Fitting a nanobody to an AlpA family phage regulatory protein

This site poses a mixed chemical problem. Oily side chains, charged groups and exposed backbone lie close together, so a binder must cover nonpolar surface while finding partners for the polar atoms it shields from water. The target is a bacterial AlpA family phage regulatory protein, or possibly one domain of it, and the binder is a nanobody.

Target sequence: MSKANCIPETGLVRLDRIVGPNGLVPVSKSSWWAGIKTGRFPKPVKLGPRTTAWRIEDIRVLIERGAP

Starting nanobody: DVQLVESGGGLVQAGGSLRVSCAASGRTSSLYSMGWFRQAPGKEREFVAAILLSTDSTYYADSVKGRFTISRDSAKNTVYLQMNSLKPEDTAVYYCAANTRRRYFGIRPAENYAYWGQGTQVTVSS

The two are predicted to dock like this:
Amino acid sequence: MSKANCIPETGLVRLDRIVGPNGLVPVSKSSWWAGIKTGRFPKPVKLGPRTTAWRIEDIRVLIERGAP
Amino acid sequence: DVQLVESGGGLVQAGGSLRVSCAASGRTSSLYSMGWFRQAPGKEREFVAAILLSTDSTYYADSVKGRFTISRDSAKNTVYLQMNSLKPEDTAVYYCAANTRRRYFGIRPAENYAYWGQGTQVTVSS
Repeated sequence: MSKANCIPETGLVRLDRIVGPNGLVPVSKSSWWAGIKTGRFPKPVKLGPRTTAWRIEDIRVLIERGAP
Repeated sequence: DVQLVESGGGLVQAGGSLRVSCAASGRTSSLYSMGWFRQAPGKEREFVAAILLSTDSTYYADSVKGRFTISRDSAKNTVYLQMNSLKPEDTAVYYCAANTRRRYFGIRPAENYAYWGQGTQVTVSS
């Protein structure tokens, strides 16, 4: 795909892209949810009853800064 | 463990381009990210760019955004930094660094990187 043909995305990412073997953040799924509860990780955007996502901008900030 | 070897540094005129490379060898399967830092004489080592090895997600310092591009060749365990529109203030020793999958996974702090190359000199003449 050439740069001239790129179409902007919504800027949302689902859990399977964030955690897991090939995820953006190197933590377990259970640690991810625990960290959201404590404020260590960003809160999700709920898109529907069974559909949860995160703003890619929030995930990028987390990756840049890291977490204690 | 993991060895990093930089190459491709040199002298270039302002406005020019240069590509530096970093070849990783050893136990590379444990790596989370690879990136570039630079250090000019009398200054602190600063973050330049990084790439996440599983997703190819890329990150840049504000001072190089739009001018530098980090990429990799997964088959060769090699990371590249394409530096365009070079300025005299880009003059520095450029270091390749690699981080493991750890609790402290941030890509900007240099202290999070376990492995470092010896550096390659980039000099931009005015």

Numbering runs sequentially along each chain, with no antibody scheme. The site combines a target loop around Leu24 and Pro26, a helix carrying Arg60, Ile63 and Glu64, and the tail beyond it. Each step mutates the best design so far, called the incumbent, and is compared with it. All structures and binding effects here are computed, and only experiments could confirm them.

1. Does p.Ile107Asn leave binding unchanged? The nanobody's Ile107, in CDR3, rests against target Ile63 and Glu64 and forms backbone hydrogen bonds with both. No, predicted binding falls sharply, and the starting design stays. The variant has no reliable docked position. Asparagine keeps the same backbone groups, so the likely trouble is a polar amide where a hydrocarbon covered the helix.

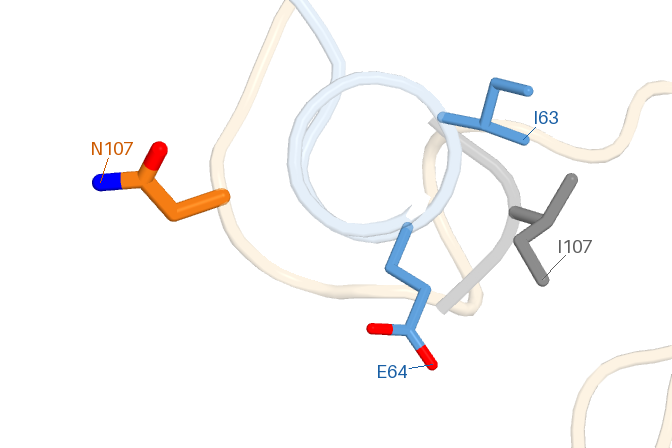
The p.Ile107Asn variant is overlaid on the earlier pose by target Ile63 and Glu64, with the old side chain gray, the new one orange and target residues blue. These views use one predicted model apiece and draw its polar contacts as dashes; the discussion ignores those that don't recur across predictions.

2. Should p.Tyr59Ser and p.Ile107Tyr go into the affinity-maturation round? Tyr59, in CDR2, lies across target Arg60, Ile63 and Glu64, and Ile107 shares the last two. No; the pair seems to undermine predicted binding severely and is dropped. No convincing complex emerges. Serine may cover too little and tyrosine may crowd position 107, but their effects cannot be separated.

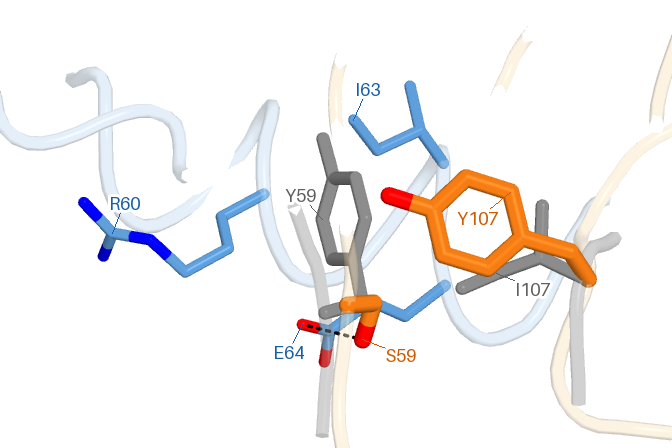
The mutations p.Tyr59Ser and p.Ile107Tyr are shown with target Arg60, Ile63 and Glu64.

3. Is binding stronger or weaker with p.Ser54Asn? Ser54, in CDR2, leans on target Asn22. Stronger, by prediction, and this variant becomes the incumbent. Asn54 trades that contact for a hydrogen bond to the backbone of target Pro21. The longer amide plausibly reaches a polar partner that serine misses.

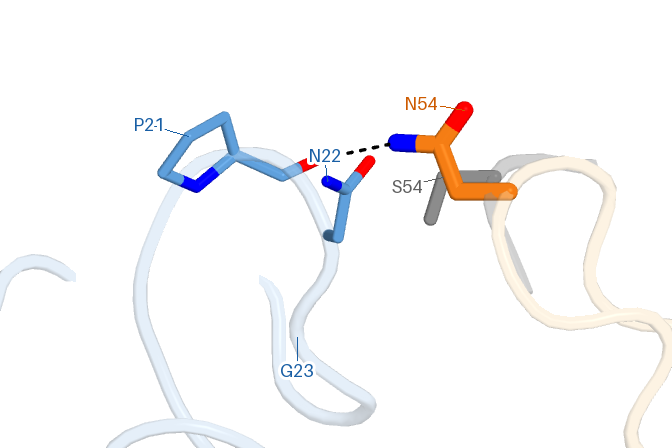
The mutation p.Ser54Asn is shown with target Pro21, Asn22 and Gly23.

4. Does p.Tyr59Phe leave binding unchanged? It removes only the hydroxyl from the ring covering target Arg60, Ile63 and Glu64. Yes, predicted binding is about the same, and the incumbent keeps tyrosine. Phe59 covers the same residues, while nanobody Ser57 picks up target Ile7 and nanobody Leu52 lets go of target Leu24. The ring appears to do the work without the hydroxyl.

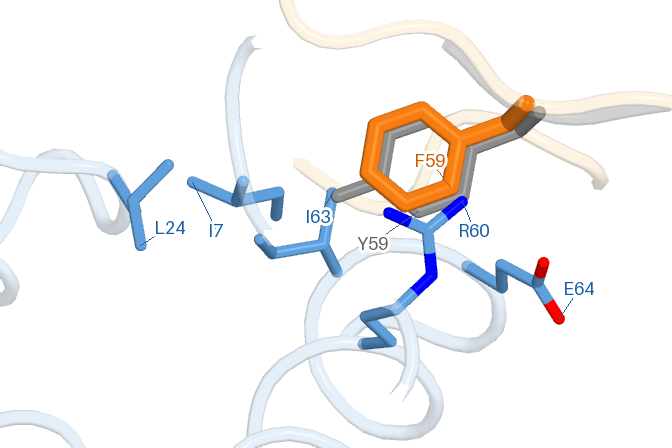
The mutation p.Tyr59Phe is shown with target Ile7, Leu24, Arg60, Ile63 and Glu64.

5. Are p.Tyr59Asp and p.Pro109Val worth taking into affinity maturation? Tyr59 sits on the target helix, whereas Pro109, in CDR3, only grazes target Glu64 and Arg65. No; computed binding drops steeply, and neither is kept. The nanobody's placement becomes uncertain. Aspartate removes the ring and could repel Glu64, though losing proline may also loosen CDR3.

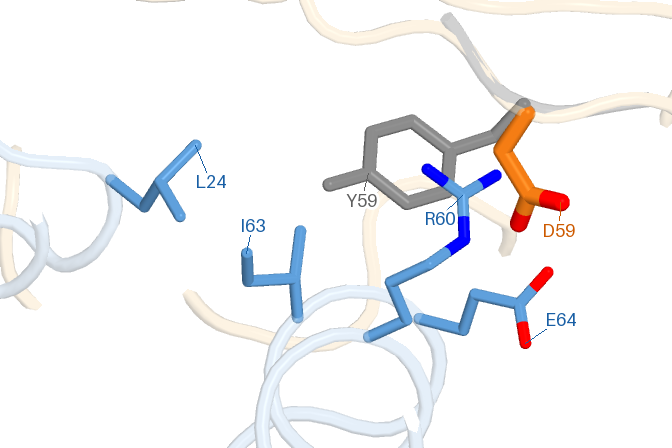
The mutation p.Tyr59Asp is overlaid on the earlier pose near target Leu24, Arg60, Ile63 and Glu64.

6. Which word fits binding with p.Leu52Asn, stronger or weaker? Leu52, in CDR2, bridges target Leu24 and Ile63. Much weaker, as modelled, so leucine stays. Asn52 hardly reaches Leu24 and no longer meets Ile63, and nanobody Ile107 loses its packing against target Glu64. A small polar group is probably a poor filler between two oily side chains.

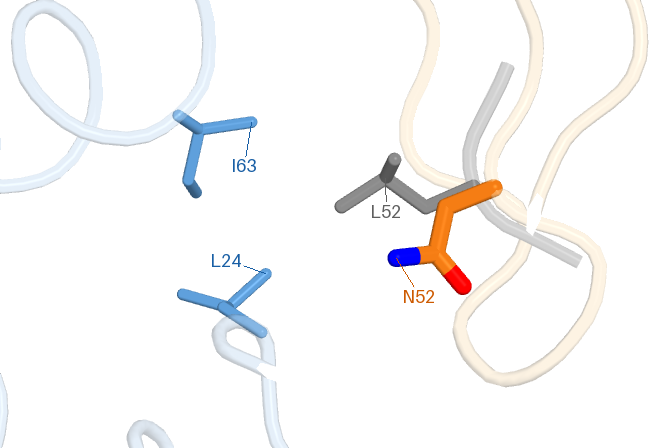
The mutation p.Leu52Asn is shown with target Leu24 and Ile63.

7. Is binding unchanged by p.Thr55Tyr? Thr55, in CDR2, rests on target Leu24. Yes, the prediction is about level, and the incumbent stands. Tyr55 spreads over target Asn22, Gly23 and Leu24 and hydrogen-bonds to the Asn22 backbone, while nanobody Leu52 loses Leu24. There is evidently room for a ring, but a broader footprint brings no clear gain.

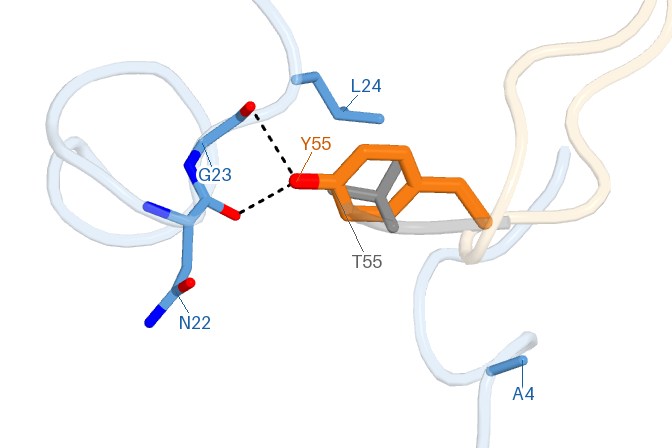
The mutation p.Thr55Tyr is shown with target Ala4, Asn22, Gly23 and Leu24.

8. Should p.Arg108Leu go into the maturation round? Arg108, in CDR3, holds target Glu64 through a salt bridge, packing and a backbone hydrogen bond. No; it seems to damage predicted binding badly and is discarded. The variant finds no dependable pose. Leucine cannot pair with a carboxylate, which suggests that the charge helps anchor this loop.

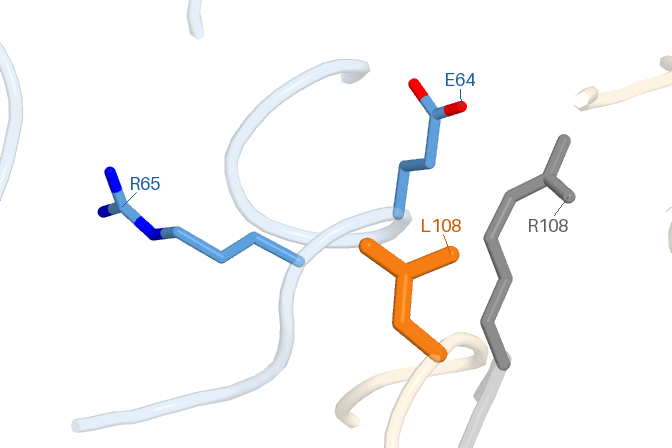
The mutation p.Arg108Leu is shown with target Glu64 and Arg65.

9. Does p.Tyr59Gln make binding stronger or weaker? This replaces the ring lying on target Arg60, Ile63 and Glu64. Far weaker, by prediction, and tyrosine remains. No trustworthy arrangement of the two proteins is found. Since phenylalanine is tolerated, this single mutation suggests that a flexible amide cannot stand in for a flat aromatic face.

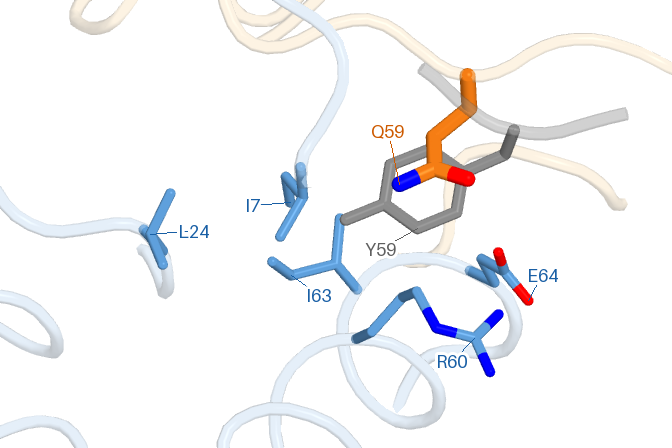
The mutation p.Tyr59Gln is shown with target Ile7, Leu24, Arg60, Ile63 and Glu64.

10. Does p.Thr58Gln leave binding as it is? Thr58, in CDR2, uses its backbone to hydrogen-bond with target Arg60. Yes, computed binding is essentially unchanged, and the incumbent keeps threonine. Gln58 makes the same bond. A main-chain contact presumably leaves some freedom in the choice of side chain.

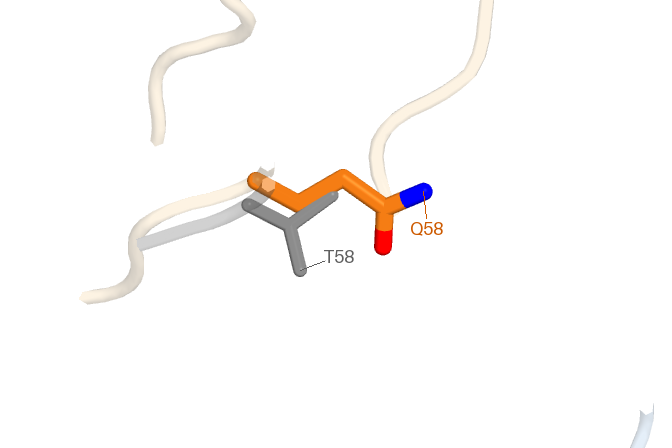
The mutation p.Thr58Gln is shown, with no target residue near enough to draw.

11. Does p.Leu52Arg belong in the maturation round? Leu52 fills the space between target Leu24 and Ile63. No; it seems to undermine predicted binding and is set aside. Arg52 hydrogen-bonds to the Leu24 backbone, but nanobody Tyr32 loses its own bond there. Nanobody Arg102 gains target Pro26, while positions 52, 55 and 107 all give up packing. Arginine apparently buys a polar contact at the cost of a close nonpolar fit.

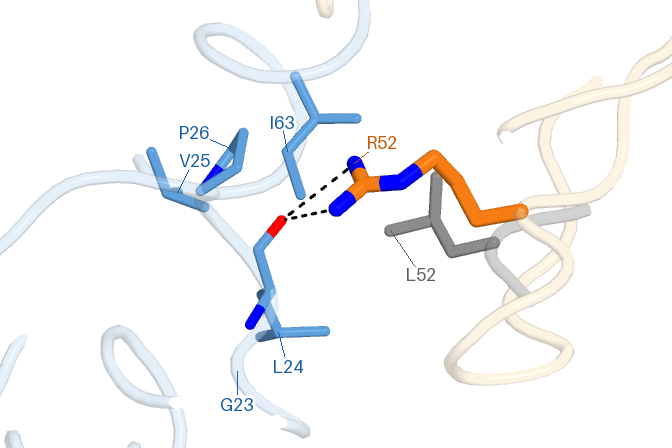
The mutation p.Leu52Arg is shown with target Gly23, Leu24, Val25, Pro26 and Ile63.

12. Is binding stronger or weaker with p.Thr55Ile and p.Gly106Lys? Thr55 touches target Leu24, and Gly106, in CDR3, skims the target from Ile63 to Gly66. Much weaker, as computed, and both are dropped. No credible pose remains. Position 55 accepts a bulky tyrosine, so suspicion falls on lysine, which could crowd the helix end or repel target Arg65, though neither mutation is tested alone.

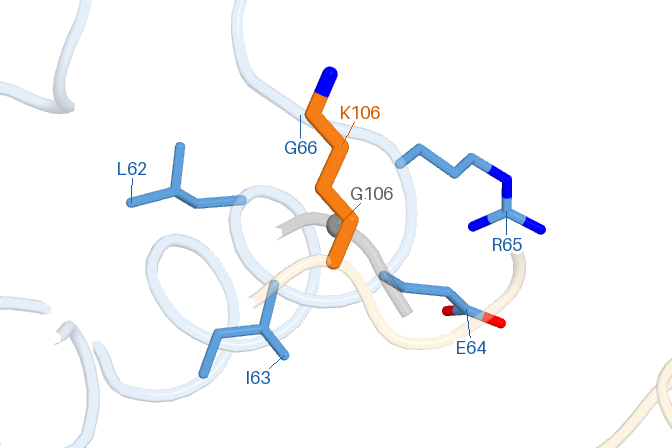
The mutation p.Gly106Lys is shown with target Leu62, Ile63, Glu64, Arg65 and Gly66.

13. Do p.Tyr32Glu and p.Arg101Lys leave binding unchanged? Tyr32, in CDR1, hydrogen-bonds to the target's Leu24 backbone and lies on Pro26, while Arg101, in CDR3, now only brushes target Pro21 and Pro26. No, predicted binding goes far down, and the incumbent stays. Glu32 scarcely meets Pro26, Lys101 has no lasting contact, and nanobody Leu52 loses Leu24. Tyrosine has more to lose and is the likelier cause, but the pairing leaves this open.

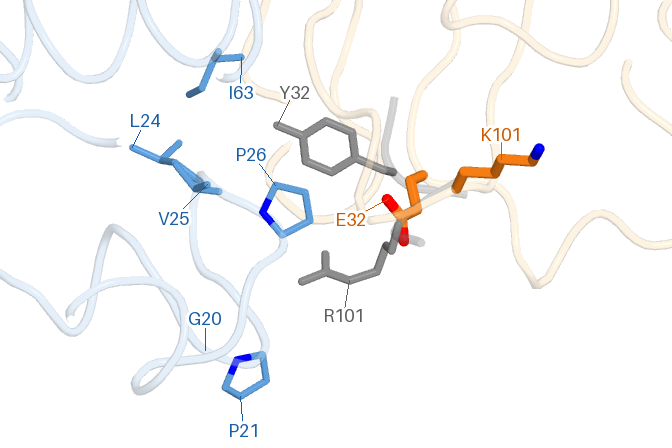
The mutations p.Tyr32Glu and p.Arg101Lys are shown with target Gly20, Pro21, Leu24, Val25, Pro26 and Ile63.

14. Should p.Thr55Gln enter the maturation round? Thr55 sits against target Leu24. Yes; it seems to boost predicted binding and joins Asn54 in the new incumbent. Gln55 keeps the Leu24 contact and hydrogen-bonds to the backbone of target Asn22, although nanobody Leu52 releases Leu24. Tyrosine makes that bond too without benefit, so the bond alone does not explain the gain. A slimmer, more flexible side chain may make it with less strain.

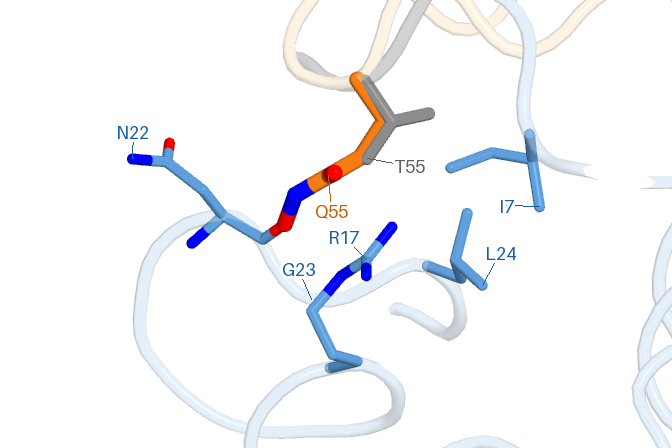
The mutation p.Thr55Gln is shown with target Ile7, Arg17, Asn22, Gly23 and Leu24.

15. Which describes binding with p.Tyr32Pro and p.Gly106Pro, stronger or weaker? Tyr32 engages target Leu24 and Pro26, and Gly106 passes lightly over the helix end. Far weaker, by prediction, so neither is adopted. Pro32 has no stable contact, and Pro106 presses on target Arg65 and Gly66. Nanobody Arg108 now lies against the similarly charged Arg65, and nanobody Phe105 loses target Ala67. The missing ring, a reshaped CDR3 or both could be responsible.

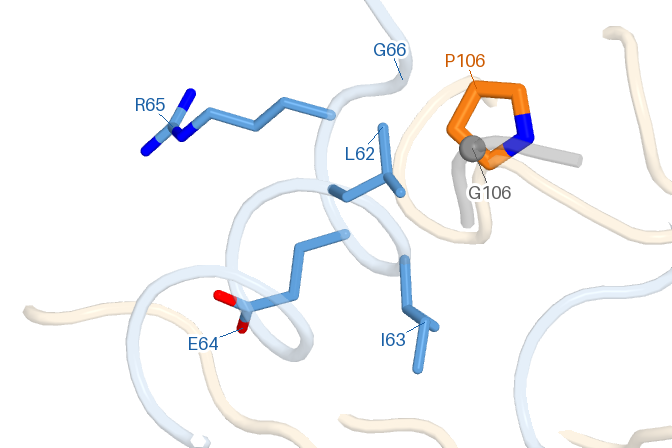
The mutation p.Gly106Pro is shown with target Leu62, Ile63, Glu64, Arg65 and Gly66.

16. Is binding unchanged by p.Tyr59Trp and p.Gly106Ser? Tyr59 covers target Arg60, Ile63 and Glu64, while Gly106 makes only glancing contact. No, modelled binding goes down, and the incumbent holds. Trp59 keeps the packing and adds a hydrogen bond to the Arg60 backbone, and Ser106 meets target Arg65. However, nanobody Phe105 loses target Ile63, Gly66 and Ala67, and nanobody Arg108 again approaches Arg65. The resemblance to the previous step hints that replacing glycine shifts CDR3, without clearing tryptophan.

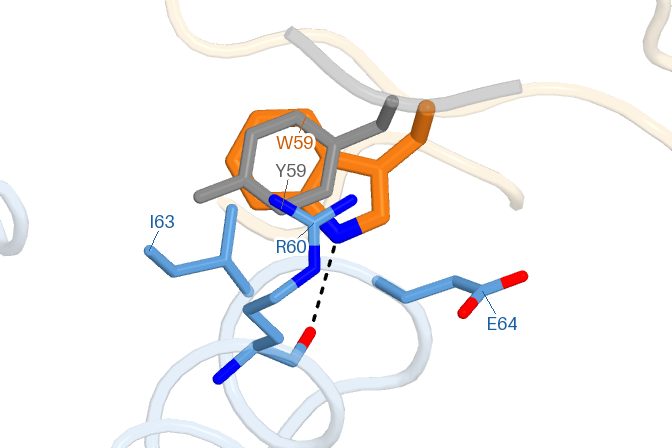
The mutation p.Tyr59Trp is shown with target Arg60, Ile63 and Glu64.

17. Should p.Tyr104Asp and p.Ile107Val go into the maturation round? Tyr104, in CDR3, has no consistent target contact, while Ile107 grips target Ile63 and Glu64. Yes; together they seem to boost predicted binding, and both are carried forward. Val107 preserves the packing and backbone bonds, and Asp104 just grazes target Pro68. These contacts do not explain the gain, and neither mutation can be credited alone.

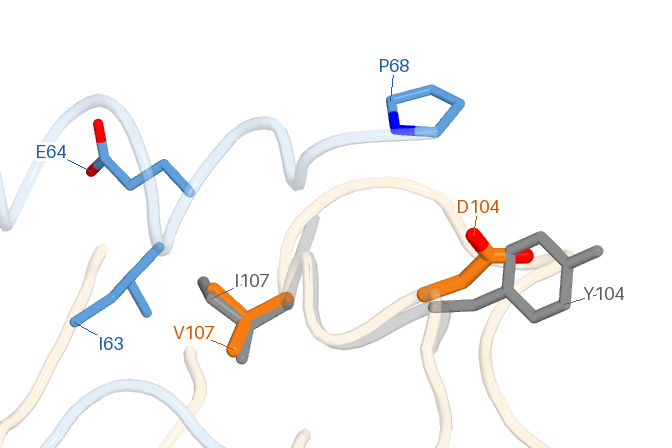
The mutations p.Tyr104Asp and p.Ile107Val are shown with target Ile63, Glu64 and Pro68.

The best design overall carries p.Ser54Asn, p.Thr55Gln, p.Tyr104Asp and p.Ile107Val. It has a confidently modelled interface and is predicted to bind far better than the starting nanobody.

Final nanobody: DVQLVESGGGLVQAGGSLRVSCAASGRTSSLYSMGWFRQAPGKEREFVAAILLNQDSTYYADSVKGRFTISRDSAKNTVYLQMNSLKPEDTAVYYCAANTRRRDFGVRPAENYAYWGQGTQVTVSS

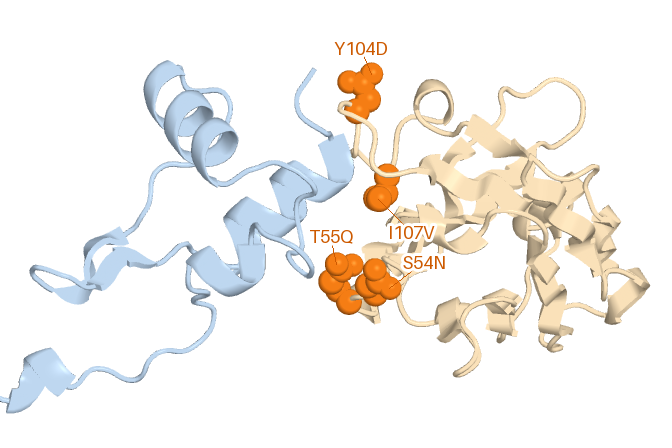
The whole final complex is shown with the target pale blue, the nanobody pale orange and the side chains that differ from the start as orange spheres.

What does this target want from a binder? The predictions favor nonpolar cover around the target's Ile63 and Glu64: leucine at nanobody position 52, tyrosine or phenylalanine at 59, and a branched hydrocarbon such as valine or isoleucine at 107. Backbone hydrogen bonds from 107 and 108 fasten CDR3 to the helix, and arginine at 108 pairs with Glu64. Nanobody Phe105, never mutated, covers a broad patch of the target made of Val25, Pro26, Phe41, Leu62, Ile63, Gly66 and Ala67.

Along the target loop, the predictions favor amides at nanobody positions 54 and 55, although Asn54's bond to Pro21 is not evident in the final model. Position 58 binds through its backbone and tolerates glutamine. Tyr32 and Gly106 look worth keeping, and Asp104 worth including, though each is judged only from paired mutations. The predictions argue against polar or charged replacements at 52, losing the ring at 59, a polar side chain at 107 and removing the charge at 108, and they caution against shifting CDR3 so that Arg108 meets the target's Arg65.